# Substitutions in a minibinder against a DUF4287 domain-containing protein

The target was a DUF4287 domain-containing protein from Streptomycetaceae.

Target sequence: MTATAPHGPASYFPSIEKKYGRPIAEWKDLVRASPLTRHMQLVAWLKSEYGLGHGHANALVAHTLAEHTQSTGNAEGTGNAEGSAAV

Starting binder sequence: SSDDNKIIIIKLKLTFIRRVFYITEILDKLLGEDSKEAEKLYLQIAQALEDELERKIAAVKAQ

A model of the two together, with the target as the first chain:
């Protein structure tokens, strides 16, 4: 299983979907919709509200926050994106 | 410059995320995937790392 591969958080995703019966996309939406902003808060919240194991909660939060952080870099105009004021 | 600071902050955040995930993997291998001891150690280490990240971000923004 990919869960033992050194590919970071995504290696946990098959076991997460199997154990909790919810697609990764739904888990990511839950993390994104949460008012919590810090990694540790989000992990604790997933564990308390949905009963996730520690590794599973960490993988979901790590993946989602890394996506957001990379997206923020693109949207913040760290390159030429500042010129797209039309939106 | 301001653009350089934003790139530095993004790299700091990604490094932090990678570190806390590696700690999870290491502790799972050493103590077992459902170990309460591993969870406790993870929470202590990850909290310290997140506090350090926030201090580094603040320092970058102050420059």

All structures and binding outcomes described here were computed, not measured.

## F to L at position 21

Binder F21, in helix 1, lay against target G8, P9, Y12 and A59. Substituting leucine left the binder's predicted hold looser than that of the starting design, and the candidate was dropped. No reliable pose emerged, but leucine probably covered this patch less fully than the broad aromatic ring.

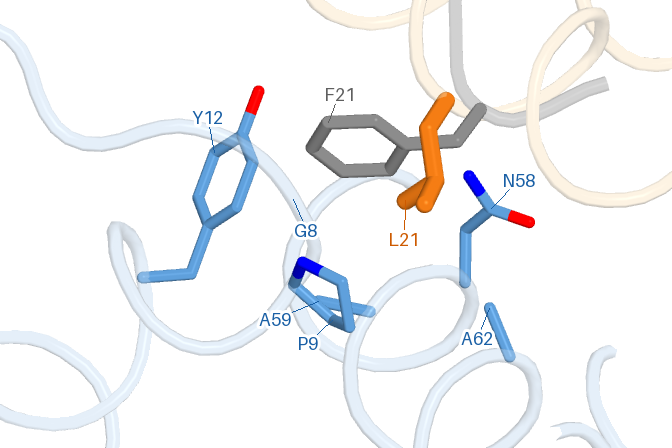
F to L at position 21, with the old side chain in gray, the new one in orange, and target G8, P9, Y12, N58, A59 and A62 in blue. Here and below, any dashes link polar atoms that lie close in one sampled model; the discussion ignores those that don't recur across predictions.

## L to K at position 14 and E to R at position 50

Binder L14, in helix 1, rested on target A66, T69 and Q70. Binder E50, in helix 2, formed a salt bridge with target R38 and hydrogen bonds to the backbone of H39 and M40. Predicted engagement fell sharply with these substitutions, and neither was kept. The pose was too uncertain to read. Lysine may have put a charge where nonpolar packing was needed, or arginine may have repelled target R38.

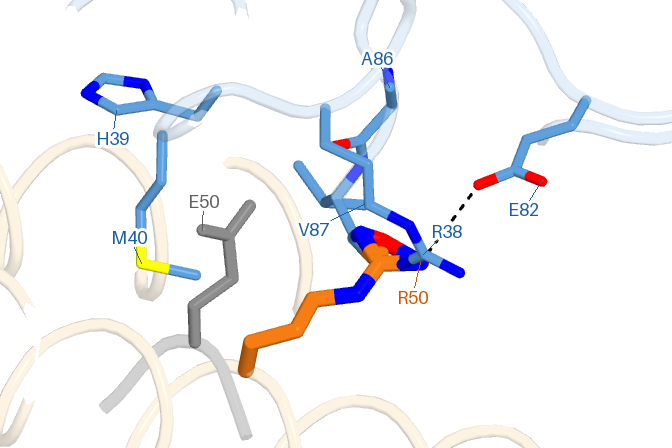
E to R at position 50, shown with target R38, H39 and M40.

## T to V at position 24

Binder T24, in helix 1, only grazed target Y12, H54, G55 and N58. The model suggested that valine enhanced recognition, and this candidate became the best design so far. Binder V24 and F21 now both packed against target N58, which also hydrogen-bonded to the F21 backbone. Binder E25 replaced D28 as the partner of target Y12, while binder Y42 lost its hydrogen bonds to the target. Valine has threonine's shape with a methyl in place of the hydroxyl, which probably favored closer packing.

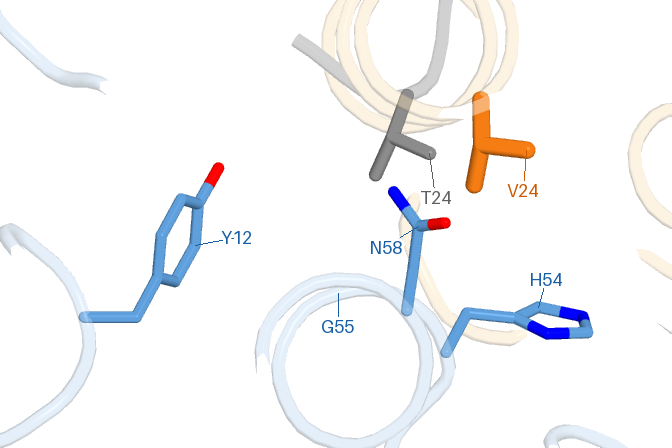
T to V at position 24, shown with target Y12, H54, G55 and N58.

## E to Y at position 33 and E to H at position 39

Binder E33, in the loop, brushed target G53 and H54, while binder E39, in helix 2, had no persistent contact in this design. Together the substitutions loosened the predicted hold relative to the best design so far and were discarded. In a shifted pose, binder Y33 packed against and hydrogen-bonded to target H56, and binder H39 met target K47. Losing the hydrogen bonds from binder F21 and E25 may have outweighed these gains.

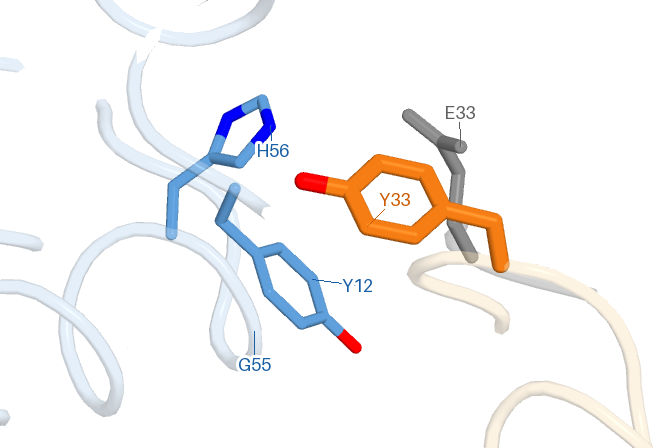
E to Y at position 33 near target Y12, G55 and H56, with the old binder laid onto the new pose.

## L to A at position 43

Binder L43, in helix 2, leaned on target M40. With alanine, predicted engagement was comparable to that of the best design so far, so leucine stayed. The shorter side chain hardly reached target M40, suggesting that this particular contact contributed little.

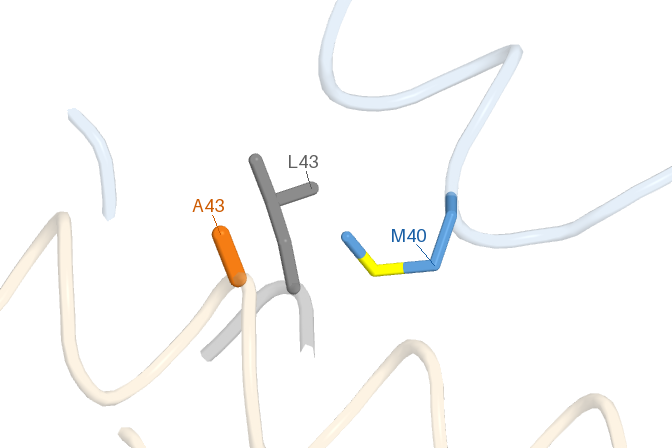
L to A at position 43, beside target M40.

## I to V at position 17

Binder I17, in helix 1, sat against target A62, L65 and A66. The model suggested that valine hindered recognition, and it was not adopted. Of those partners, binder V17 retained only target A62. A side chain one carbon smaller probably could not span this nonpolar face of the target helix.

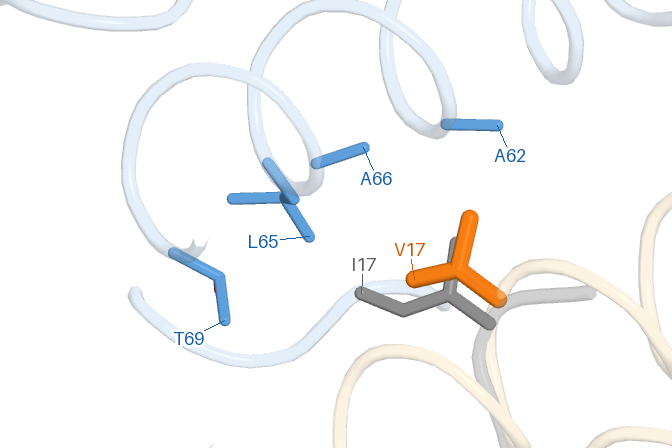
I to V at position 17, shown with target A62, L65, A66 and T69.

## Q to M at position 47

Binder Q47, in helix 2, made only glancing contact with target R38. Methionine left the predicted hold about as it was, and glutamine was retained. Binder M47 merely skimmed target M40, apparently too lightly to profit from its greater hydrophobicity.

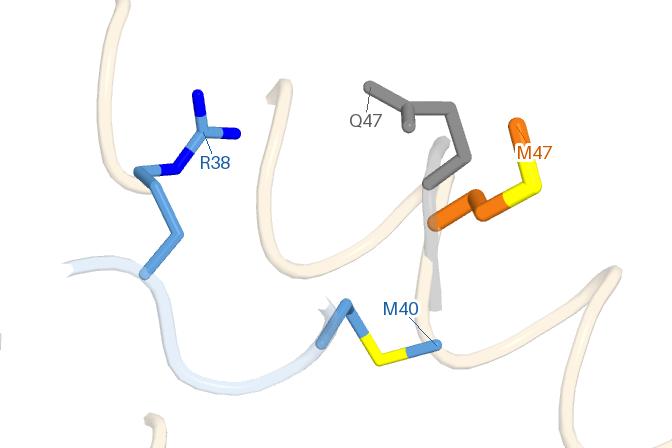
Q to M at position 47, beside target R38 and M40.

## T to N at position 15

Binder T15, in helix 1, had no lasting contact with the target. Predicted engagement improved with asparagine, which joined V24 in the best design so far. Binder N15 had no lasting contact either, but the pose shifted. Binder D28 and Y42 regained hydrogen bonds to target Y12 and N58, respectively, while those from binder F21 and E25 disappeared. The benefit was presumably indirect, since local contacts did not explain it.

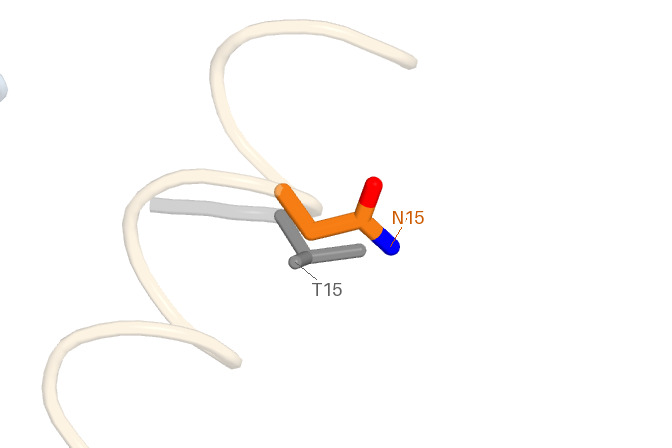
T to N at position 15, with no target residue near enough to be drawn.

## V to T at position 20

Binder V20, in helix 1, now lightly touched target H39 and N58. The model suggested that threonine impaired recognition, so valine stayed. Binder T20 grazed only target H39, and binder E50 lost its hydrogen bond to the backbone of target M40. As at position 24, a methyl seemed to suit the site better than a hydroxyl, which is costly to remove from water without a bonding partner.

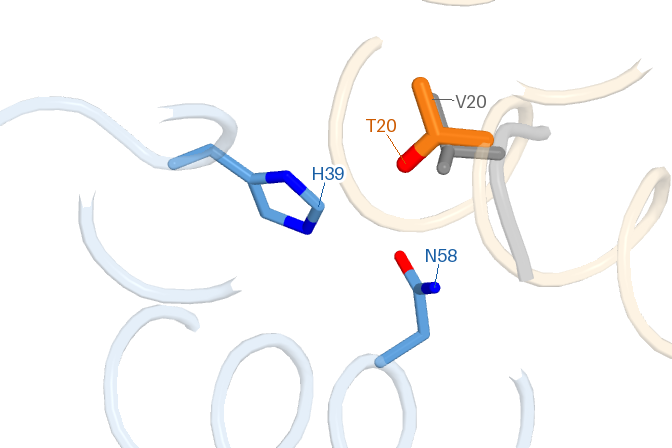
V to T at position 20, beside target H39 and N58.

## E to L at position 39

In the best design so far, binder E39 formed a salt bridge with target K47 and lay against H54. Leucine loosened the predicted hold and was rejected. It scarcely reached either residue, and binder D28 and Y42 lost their hydrogen bonds to target Y12 and N58. New contacts elsewhere apparently could not make up for these losses and the missing charge pair.

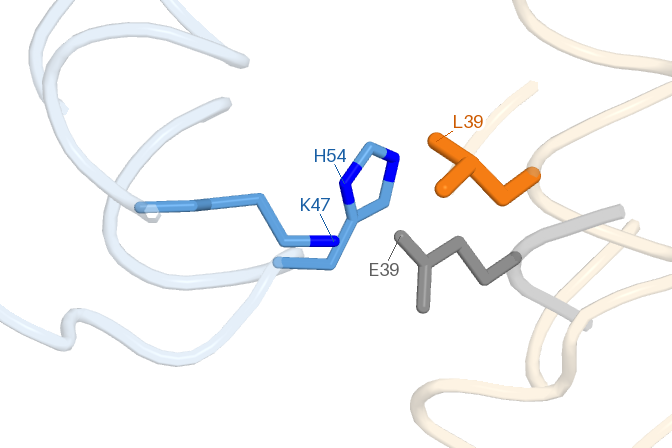
E to L at position 39, beside target K47 and H54.

## I to H at position 10

Binder I10, in helix 1, packed against target T69. Predicted engagement was greatly reduced with histidine, and the candidate was dropped. Binder H10 still met target T69 and also reached T72, so the contacts did not explain the decline. A flat, polar ring may have been a poor replacement for a branched hydrocarbon.

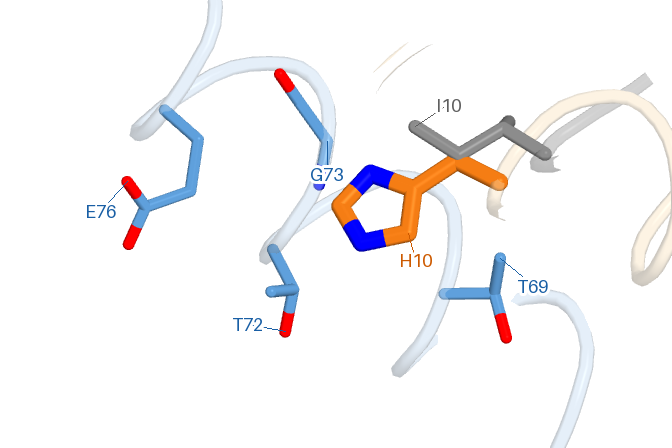
I to H at position 10, shown with target T69, T72, G73 and E76.

## K to N at position 13

Binder K13, in helix 1, also lay against target T69. The model suggested that asparagine hindered recognition, and lysine was retained. Binder N13 only just reached target T69, and binder E50 lost its bond to the target M40 backbone. Lysine's length, its charge or both may have mattered.

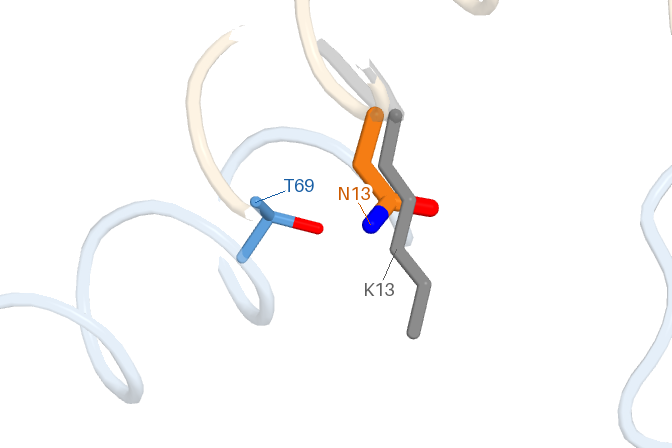
K to N at position 13, beside target T69.

## K to I at position 13 and A to V at position 46

Binder K13 contacted target T69, and binder A46, in helix 2, contacted target M40. The paired substitutions left the predicted hold looser, and neither was carried forward. Both new side chains kept those partners, and salt bridges formed to target R38, but binder Y42 lost its packing against target M40. Valine may have crowded that site, although its effect could not be separated from that of losing lysine.

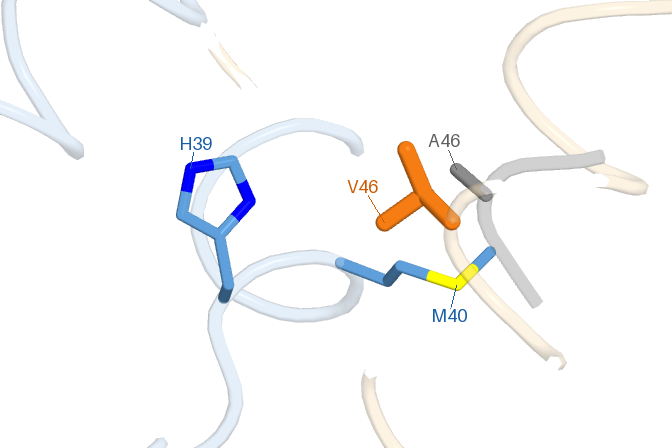
A to V at position 46, beside target H39 and M40.

## K to L at position 13

This candidate changed only binder K13, the neighbor of target T69. With leucine, predicted engagement fell below that of the best design so far, so lysine stayed. Binder L13 preserved the packing, while binder E50 gained a salt bridge to target R38 and lost its bond to the target M40 backbone. Nonpolar contact alone seemed insufficient here, perhaps because lysine's charge or flexibility also helped.

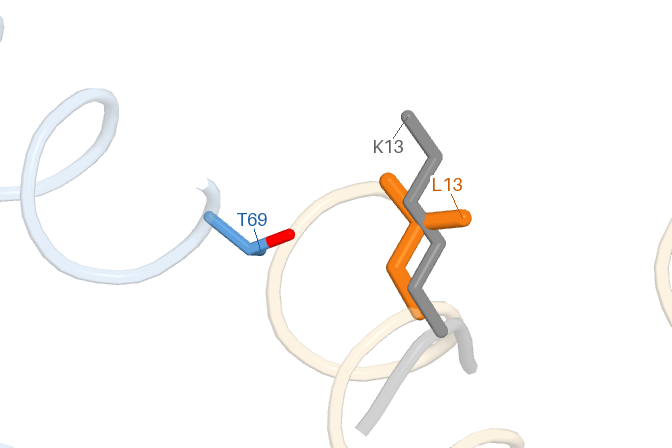
K to L at position 13, beside target T69.

## I to Y at position 17 and Y to F at position 42

Binder I17 covered target A62, L65 and A66. Binder Y42, in helix 2, lay against target M40, H54 and N58 and hydrogen-bonded to N58. The model suggested that the two substitutions enhanced recognition, and both joined N15 and V24 in the best design so far.

Each new ring kept its predecessor's packing partners, although binder F42 had no hydroxyl to bond with. As the pose shifted, the binder V20 backbone hydrogen-bonded to target N58, binder D28 bonded to target H54, and binder Q47 settled against target M40. Binder F21 lost some packing. The pair probably allowed a better overall fit, but neither substitution could be credited alone.

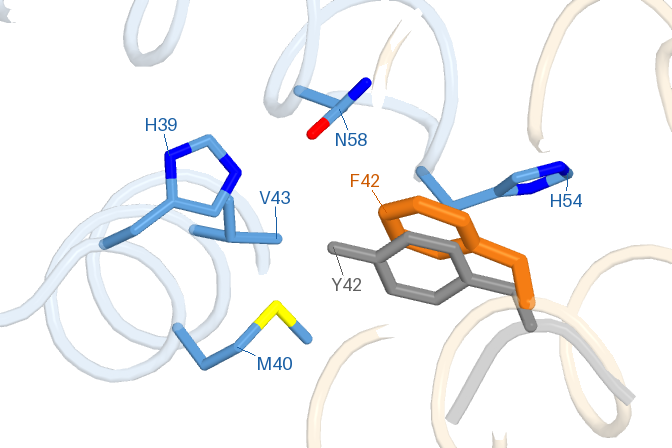
Y to F at position 42, shown with target H39, M40, V43, H54 and N58.

## L to T at position 43

Binder L43 now only brushed target M40. Threonine loosened the predicted hold and was not kept. Binder T43 packed against target M40, but binder Y17 lost target A62, and the bond from the binder V20 backbone to target N58 disappeared. Since alanine had been tolerated in an earlier design, threonine's polarity or lower helix propensity seemed a likelier cause than its small size.

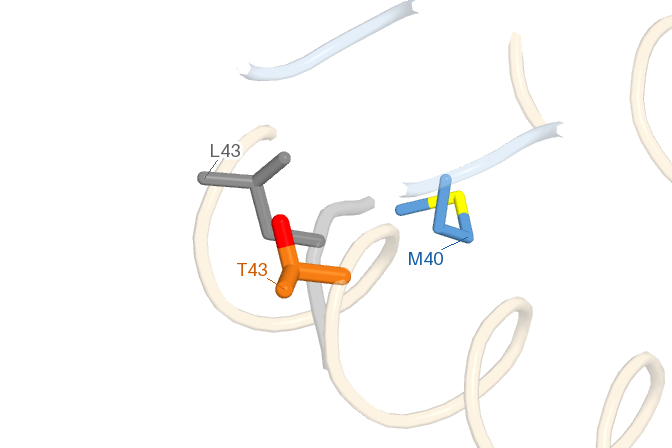
L to T at position 43, beside target M40.

## K to N at position 13 and E to Y at position 50

Binder K13 rested on target T69, while binder E50 nestled against target R38, H39 and M40, hydrogen-bonding to the H39 and M40 backbone. Predicted engagement dropped steeply, and the candidate was discarded. In an altered pose, binder N13 met target A75. Binder Y50 packed against and hydrogen-bonded to target R38, but the backbone bonds were gone. Their loss probably added to the harm already seen with N13 alone.

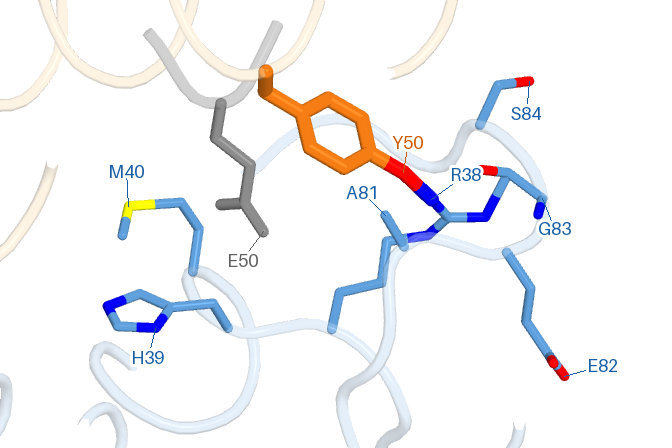
E to Y at position 50, shown with target R38, H39, M40 and S84.

## Q to G at position 47

Binder Q47 lay against target M40 in the best design so far. The model suggested that glycine severely hindered recognition, so glutamine remained. Binder G47 made only faint contact with target R38 and M40, and binder I10, Y17 and V20 also lost contacts. Methionine had been tolerated earlier, so the likely problem was removing the side chain altogether, which sacrifices packing and tends to destabilize a helix.

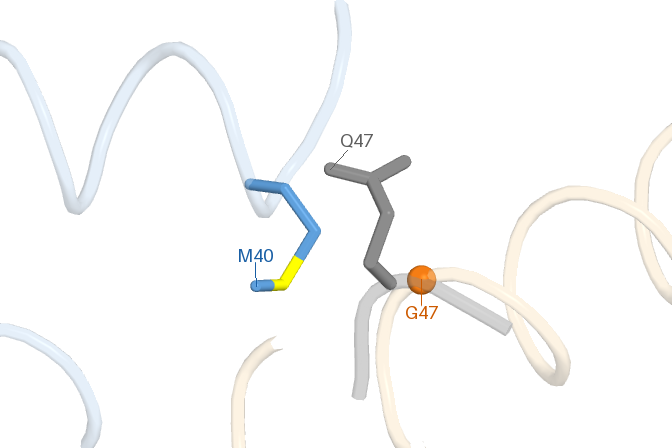
Q to G at position 47, beside target M40.

## E to D at position 39

Binder E39 still formed a salt bridge with target K47 and packed against H54. Aspartate left the predicted hold far looser and was rejected. Both interactions survived, and only the bond from the binder V20 backbone to target N58 was lost, so the contacts hardly explained so large an effect. The shorter side chain may have maintained the salt bridge at the expense of fit elsewhere.

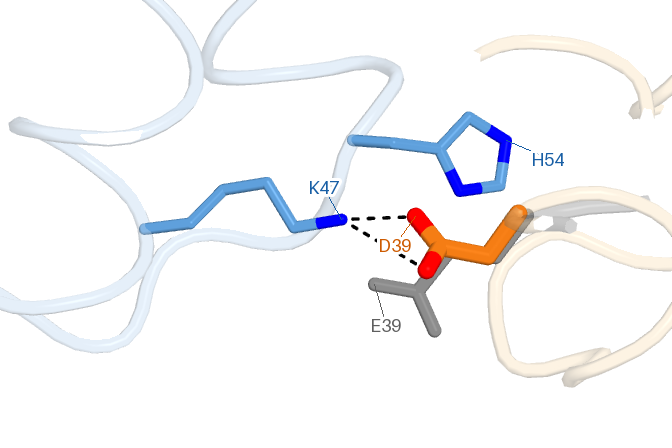
E to D at position 39, beside target K47 and H54.

## The resulting design

The best design overall combined T to N at position 15, I to Y at position 17, T to V at position 24 and Y to F at position 42. It was predicted to bind far better than the starting design, and its interface was modelled with confidence.

Final binder sequence: SSDDNKIIIIKLKLNFYRRVFYIVEILDKLLGEDSKEAEKLFLQIAQALEDELERKIAAVKAQ

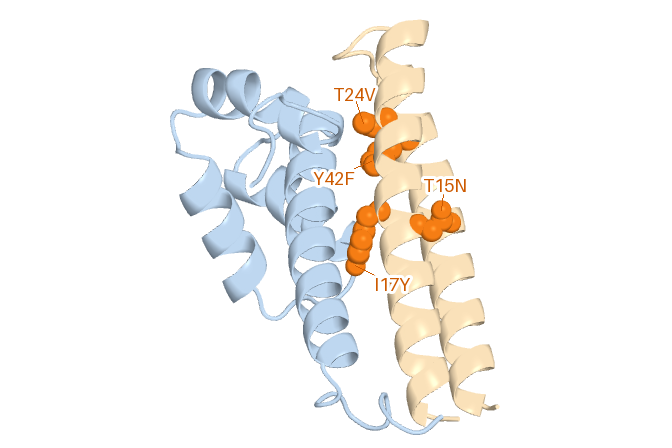
The whole final complex, with the target in pale blue, the binder in pale orange and the side chains that differ from the start as orange spheres.

## What this target wants from a binder

Along binder helix 1, the predictions favored a largely nonpolar face, with I10, L14 and Y17 against the target helix from A62 to G73. Binder F16 and V20 met target H39, and the ring of binder F21 covered target G8, P9 and Y12. Valine was preferred to threonine at binder positions 20 and 24, lysine to every alternative tried at 13, and asparagine to threonine at 15, away from the contact surface.

Along helix 2, the predictions favored packing around target M40 by binder F42, A46 and Q47, flanked by glutamates. Binder E39 paired with target K47, and binder E50 hydrogen-bonded to the backbone of target H39 and M40. Further polar links, never tested by substitution, ran from binder D28 to target Y12 and H54 and from binder E54 to target R38. Binder Y17 and F42 were supported only as a pair.

The predictions disfavored smaller side chains at binder positions 17 and 21, leucine at 39 and threonine at 43. They weighed most heavily against histidine at 10, aspartate at 39, glycine at 47 and both double substitutions that removed binder E50. Keeping a charge or a contact was not always enough, as side-chain length and shape also appeared to matter.